The surface this binder covers is made of two helices and their adjoining loops on a response regulator from Zea mays, where leucines and alanines lie among charged side chains. The binder is an 87-residue minibinder that meets it mainly with its first and third helices.

Target sequence: MAAAAPAPASVAPSSAPKATGDSRKTVVSVDASELEKHVLAVDDSSVDRAVIARILRGSRYRVTAVESATRALELLALGLLPDVSMIITDYWMPGMTGYELLKCVKESAALRGIPVVIMSSENVPTRITRCLEEGAEGFLLKPVRPADVSRLCSRIR

Starting binder: QSLTKAELKAKFDRAADIFMPIIKNTKSSGDEEEKKETEAEIKKLKAQFKNGPKPTYEALKRLLRRYLRRMEERMREEERERERERQ

Predicted starting complex, target first:
């Protein structure tokens, strides 16, 4: 039958237009912010905070990690963080919980477009439901694994 | 380089938009008067903005930082009190 021509073009060496000694080819600007999304991580446990930050950085995210919901909100309100693509927060924290942080984010016109993921060591279905009803993007049980993070981050763009 | 009036307005409005839910969702027994006073001060700053955009934005930032600091301090004191009661 008419065999598809072998695809020698698929292996054609790049005989690449030889630079005529002029290296001013038009270069498409690569925006580093498009290659490295920024995640705000919130957890009062220094160990858990370090773990989630390491996992996220291993997935090539830029990470700002803070120890409290109030610090996160201060940074967000004052515009001190470049374009945050996702907030990932522990549920139980002294003072303001991750649930209250979620509500603040979703009730603000400036912030409500940022996906919020809740982490918890407890599998409490009513708590999970309440977070999702308030607009959480996801809910993860600790210990959080790199695969969990990869799945969430691939959905965020 | 200094920010334009329009840029300051955008920053002010953003900070105020975020500040109001913080006040609403603050869990703190006995501080309803502080919440009302803070909301009133934000309204005052909104009205003052056109007469002095930069100082008004700086005032809003100071108000937000002070509110958050007080909230965190109250929560830490409540935790210390619970700990003392367990001792």
């Amino acid at each position: 039958m008419a065999a598809a021509a072998p695809a020698p073009a698929s292996v054609a060496p790049s005989s690449a237009p030889k630079a005529t000694g002029d290296s001013r080819k038009t270069v498409v600007s690569v925006d580093a912010s498009e290659l490295e999304k920024h995640v705000l991580a919130v957890d009062d446990s220094s160990v858990d905070r370090a773990v989630i930050a390491r996992i996220l950085r291993g997935s090539r995210y830029r990470v700002t990690a803070v120890e409290s919901a109030t610090r996160a909100l201060e940074l967000l309100a004052l515009g001190l963080l470049p374009d945050v693509s996702m907030i990932i927060t522990d549920y139980w924290m002294p003072g303001m919980t991750g649930y209250e942080l979620l509500k603040c984010v979703k009730e603000s016109a400036a912030l409500r477009g940022i996906p919020v993921v809740i982490m918890s060591s407890e599998n409490v279905p009513t708590r999970i439901t309440r977070c999702l009803e308030e607009g959480a993007e996801g809910f993860l049980l600790k210990p959080v694994r790199p695969a969990d993070v990869s799945r969430l981050c691939s959905r965020i763009r | 380089q200094s920010l334009t009036k329009a840029e300051l307005k955008a920053k002010f409005d953003r900070a105020a938009d975020i500040f109001m839910p913080i006040i609403k969702n603050t869990k703190s027994s006995g501080d309803e008067e502080e919440k009302k006073e803070t909301e009133a001060e934000i309204k005052k700053l909104k009205a003052q903005f056109k007469n002095g955009p930069k100082p008004t934005y700086e005032a809003l930032k100071r108000l937000l930082r002070r509110y958050l600091r007080r909230m965190e301090e109250r929560m830490r004191e409540e935790e210390r009190e619970r700990e003392r009661e367990r001792q």

All structures and binding outcomes here are computed, not measured. Every replacement is in the binder, and each mutant is made from the best design so far and compared with it.

Introducing L64Y+M75F into the binder greatly decreases its predicted affinity. On helix 3, L64 rests against target L78, and the tyrosine reaches A77 as well. F75 leaves the methionine's partner, target G95, for E100 and C104. Binder D17 and P21 lose contacts, so the added bulk may be shifting helix 1. The starting design stays.

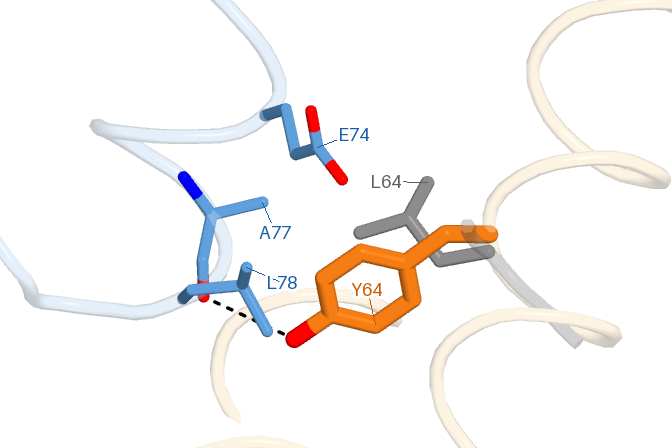
L64Y beside target E74, A77 and L78, with the old side chain in gray, the new one in orange and target residues in blue. Throughout, dashed lines are the polar contacts of just the one model drawn; the text goes by what most predictions agree on, which may be fewer bonds.

Binding-wise, the A15K+N25D variant is predicted to be severely impaired, and it cannot be placed reliably on the target. On helix 1, A15 only grazes target A77, while N25 hydrogen-bonds to target K103 and E107. An aspartate could repel E107, and a lysine could crowd A77, but both explanations are guesses. Neither replacement is kept.

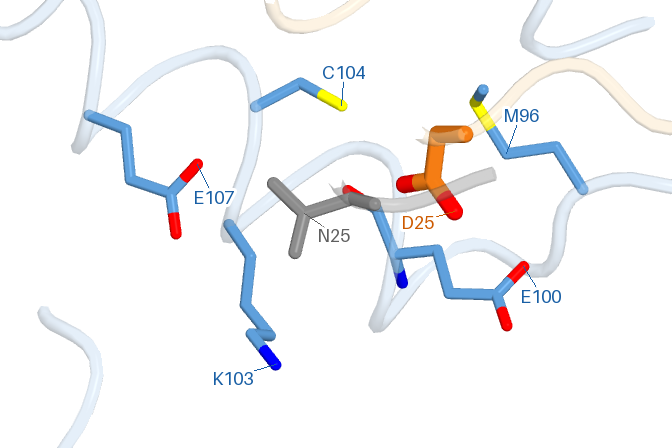
N25D with target M96, E100, K103, C104 and E107.

Computed for R14H+I18F: tighter binding to the target. H14 keeps the arginine's hydrogen bond to the backbone of target L76 and adds contact with A77 and L111. Where I18 meets target A77, A110 and L111, F18 spreads across L73, L76, A77, C104, S108 and L111. Fuller coverage of this largely nonpolar patch plausibly outweighs the hydrogen bonds that binder D17 loses. Both replacements are carried forward.

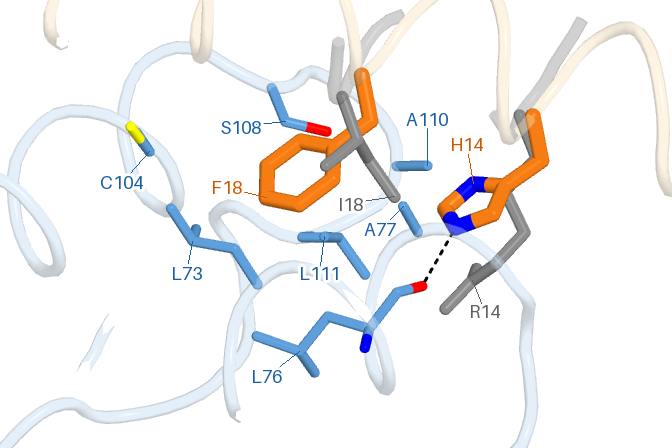
R14H and I18F with target L73, L76, A77, C104, S108, A110 and L111.

One would expect the T4F+L68V variant to bind far more weakly than the best design so far, and its position on the target is uncertain. T4, in a loop, has no lasting target contact. L68, on helix 3, lies against target T70, L73 and E74. Valine is shorter and less comfortable in a helix, which may matter, though F4 could also contribute. The pair is dropped.

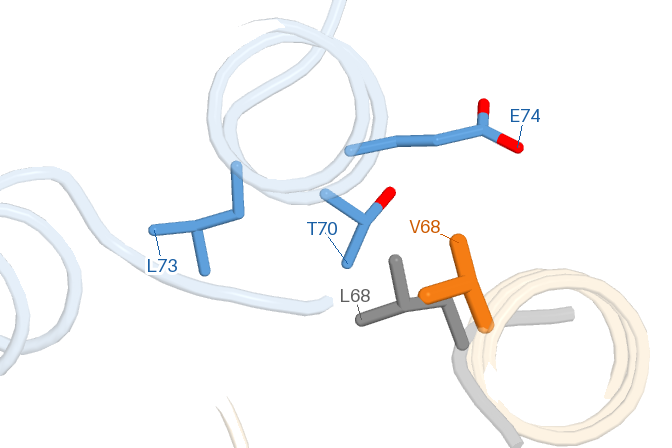
L68V with target T70, L73 and E74.

According to the prediction, the L64M+R76H variant binds much worse than the best design so far. M64 trades the leucine's contact with target L78 for A77, while binder position 76 stays clear of the target with either side chain. As in the first mutant, the fit of L64 against L78 may be hard to reproduce. Neither replacement is adopted.

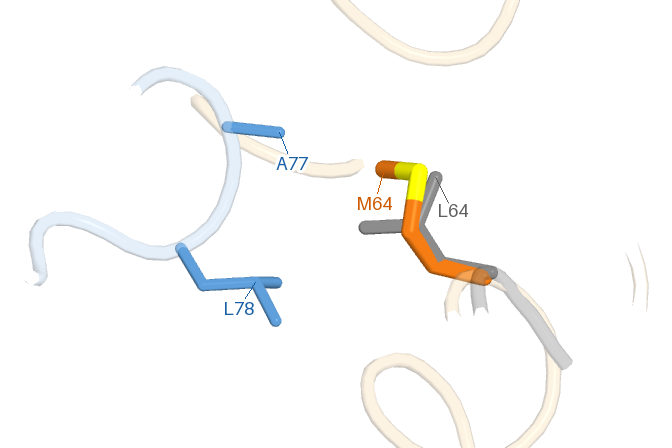
L64M with target A77 and L78.

Introducing H14N+E72N lowers the computed affinity. N14 loses the hydrogen bond to target L76 and only brushes A77 and A110. On helix 3, N72 gives up the glutamate's hydrogen bond to target T70. Both asparagines seem to fall short of their partners, and their separate costs are unknown. H14 and E72 remain.

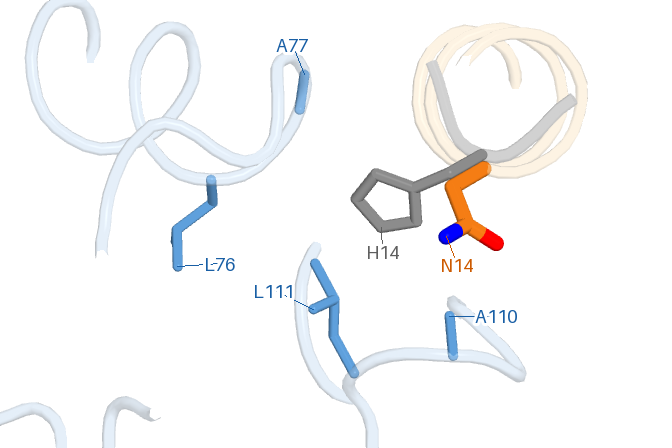
H14N with target L76, A77, A110 and L111.

In modelled binding, the P21V+E79Q variant is improved. V21 retains the proline's contacts with target C104 and E107 and adds S108. It also restores a backbone NH within helix 1, which may steady it. Q79 loosens the glutamate's hold on target P94 and G95, and binder K24 loses its salt bridge to target E107, so the contacts explain the gain only in part. This becomes the best design so far.

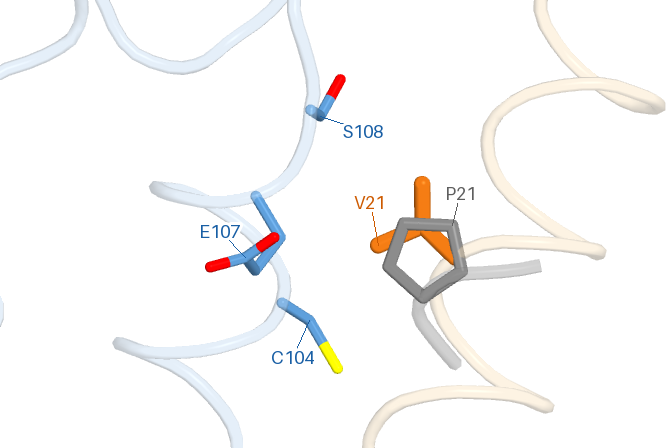
P21V with target C104, E107 and S108.

Computed for V21I+L64Y: much weaker binding. I21 touches the same target residues as valine. Y64 again spans target A77 and L78, now with a hydrogen bond to the backbone of L73. Since every mutant that replaces L64 has fared badly, the tyrosine is the likelier cause, although isoleucine is not cleared. Both are discarded.

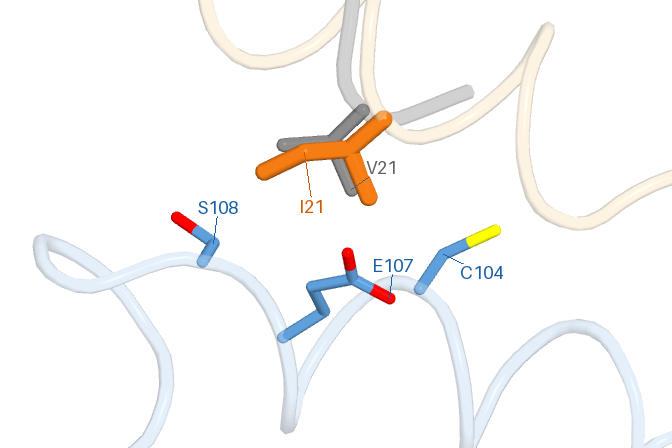
V21I with target C104, E107 and S108.

The H14K+E72Q variant would be expected to bind about as tightly as the best design so far. K14 loses the hydrogen bond to target L76 and merely skims A77. Q72 exchanges the hydrogen bond to target T70 for bonds to the backbone of P94 and M96. A gain at one site may offset a loss at the other. The design is left as it is.

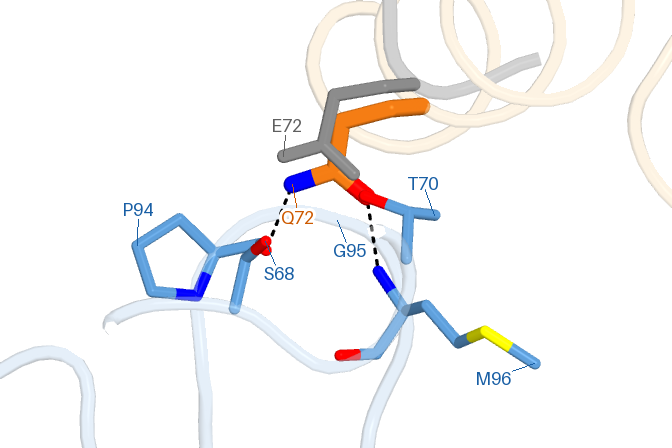
E72Q with target S68, T70, P94, G95 and M96.

The prediction has V21F+Q79E binding far worse than the best design so far. F21 has the same target neighbours as valine, and the restored E79 makes no stable contact. Elsewhere, binder F18 loses target L76, and binder N25 loses target E107. Because E79 was tolerated earlier, a ring too large for position 21 is the more likely explanation. V21 and Q79 stay.

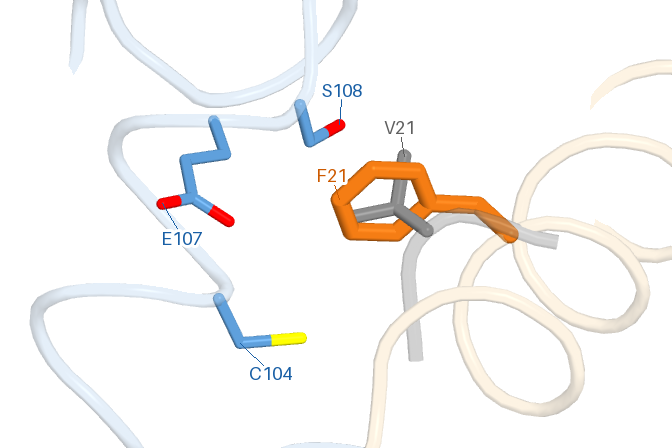
V21F with target C104, E107 and S108.

Introducing A15W+Y57F sharply reduces the predicted affinity. Unlike the small alanine, W15 presses against target A77 and L78 and hydrogen-bonds to the A77 backbone, but neighbouring binder H14 loses its hold on target L76, A77 and L111. On helix 3, F57 loses the tyrosine's faint contact with target L78. Together with A15K, this suggests little room at position 15. The mutant is set aside.

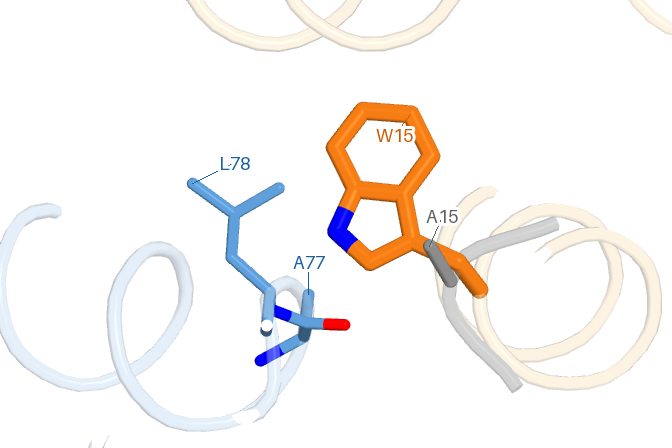
A15W with target A77 and L78.

As for binding, the H14Y+E72S variant is predicted to be essentially unchanged. Y14 preserves the hydrogen bond to target L76 and the contact with A77, and meets A110 in place of L111. S72 loses the hydrogen bond to target T70, while binder K24 regains its salt bridge to target E107. The bond to T70 appears dispensable in this setting. Neither replacement is taken up.

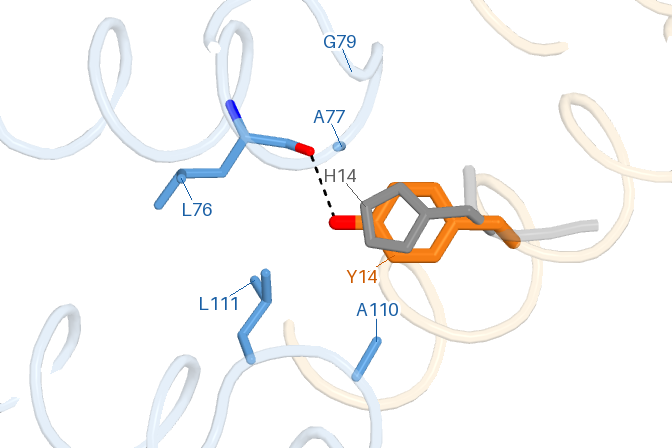
H14Y with target L76, A77, G79, A110 and L111.

Computed for K11R+F18L: about the same binding. Position 11, on helix 1, only skirts target L78 with either side chain. L18 holds on to target L76, A77 and L111 but no longer reaches L73, C104 or S108. The ring's wider reach therefore seems not to be essential, and the earlier gain cannot be assigned to it alone. K11 and F18 are retained.

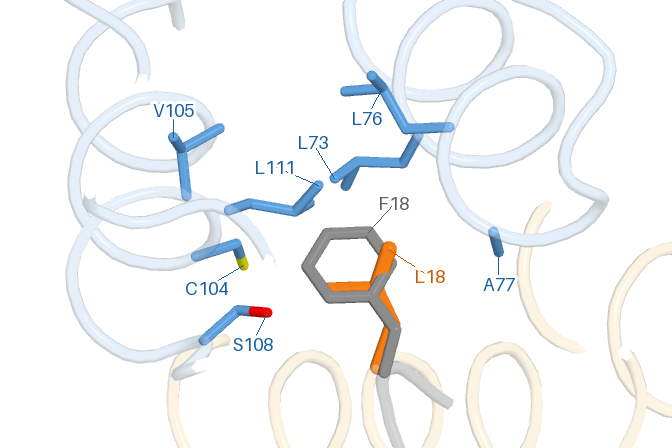
F18L with target L73, L76, A77, C104, V105, S108 and L111.

One would expect Y57W+R65S to bind about as well as the best design so far. W57 lies more fully against target L78 than the tyrosine does. On the same helix, S65 replaces the arginine's salt bridge to target E74 with a hydrogen bond. Either that charge pair contributes little or the new contacts compensate. The design does not change.

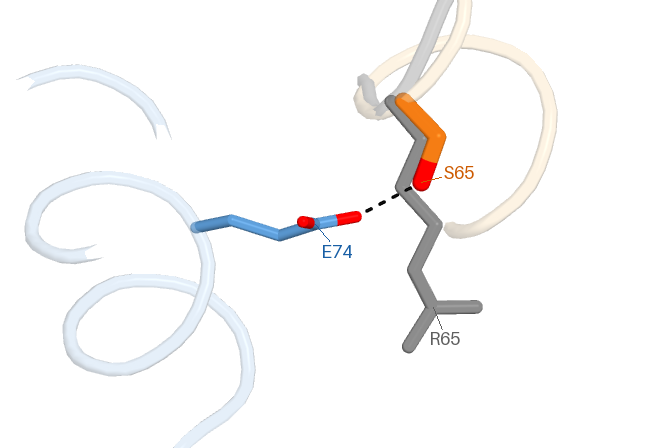
R65S with target E74, the old binder laid onto the new pose.

According to the prediction, the I22M+K61I variant binds worse than the best design so far. M22, on helix 1, still meets target L73, and I61, on helix 3, still meets target L78. Around them, binder L64 loses target L78 and binder V21 loses target S108, while new hydrogen bonds form around the end of helix 1. A small shift in fit may be responsible, but the contacts do not settle it. Both replacements are dropped.

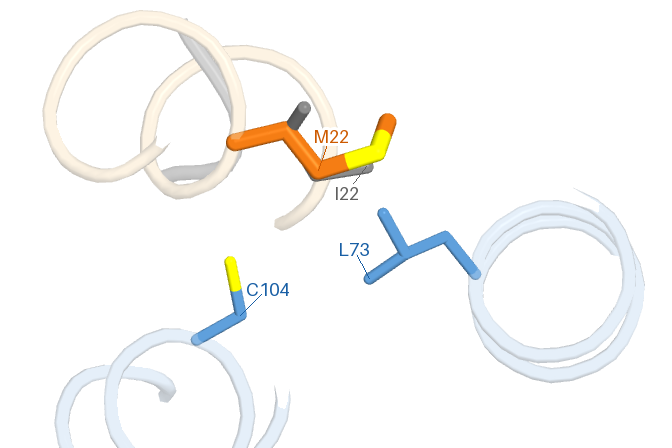
I22M with target L73 and C104.

The best design overall carries R14H+I18F+P21V+E79Q. It is predicted to bind far better than the starting design, with a confidently modelled interface.

Final binder: QSLTKAELKAKFDHAADFFMVIIKNTKSSGDEEEKKETEAEIKKLKAQFKNGPKPTYEALKRLLRRYLRRMEERMREEQRERERERQ

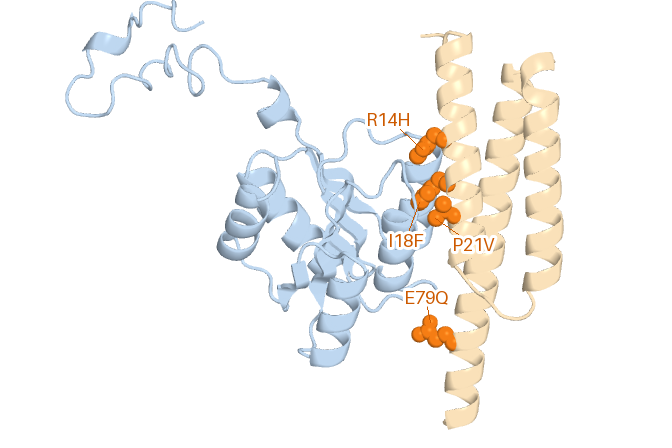
The final complex, with the target in pale blue, the binder in pale orange and the side chains that differ from the start as orange spheres.

Because the replacements come in pairs, preferences at single positions remain inferences. On helix 1, the predictions favor nonpolar coverage of target L73, L76, A77 and L111, with phenylalanine or leucine at binder position 18 and I22 beside it. At position 14 they favor histidine or tyrosine, which reach the backbone of target L76, though lysine is tolerated alongside Q72. A compact valine suits position 21, against target C104, E107 and S108.

On helix 3, the predictions favor keeping L64 and K61 against target L78, L68 against target L73 and E74, and the methionines at 71 and 75 by the target's G95–M96 loop. Polar positions 65 and 72 look more forgiving, with serine tolerated at either.

The replacements to avoid, each seen in a mutant predicted to bind much more weakly, are large side chains at 15, phenylalanine at 21 or 75, aspartate at 25, valine at 68 and, most consistently, substitutes for L64. On this target, a bulkier side chain that gains contacts often comes with lost contacts elsewhere in the binder.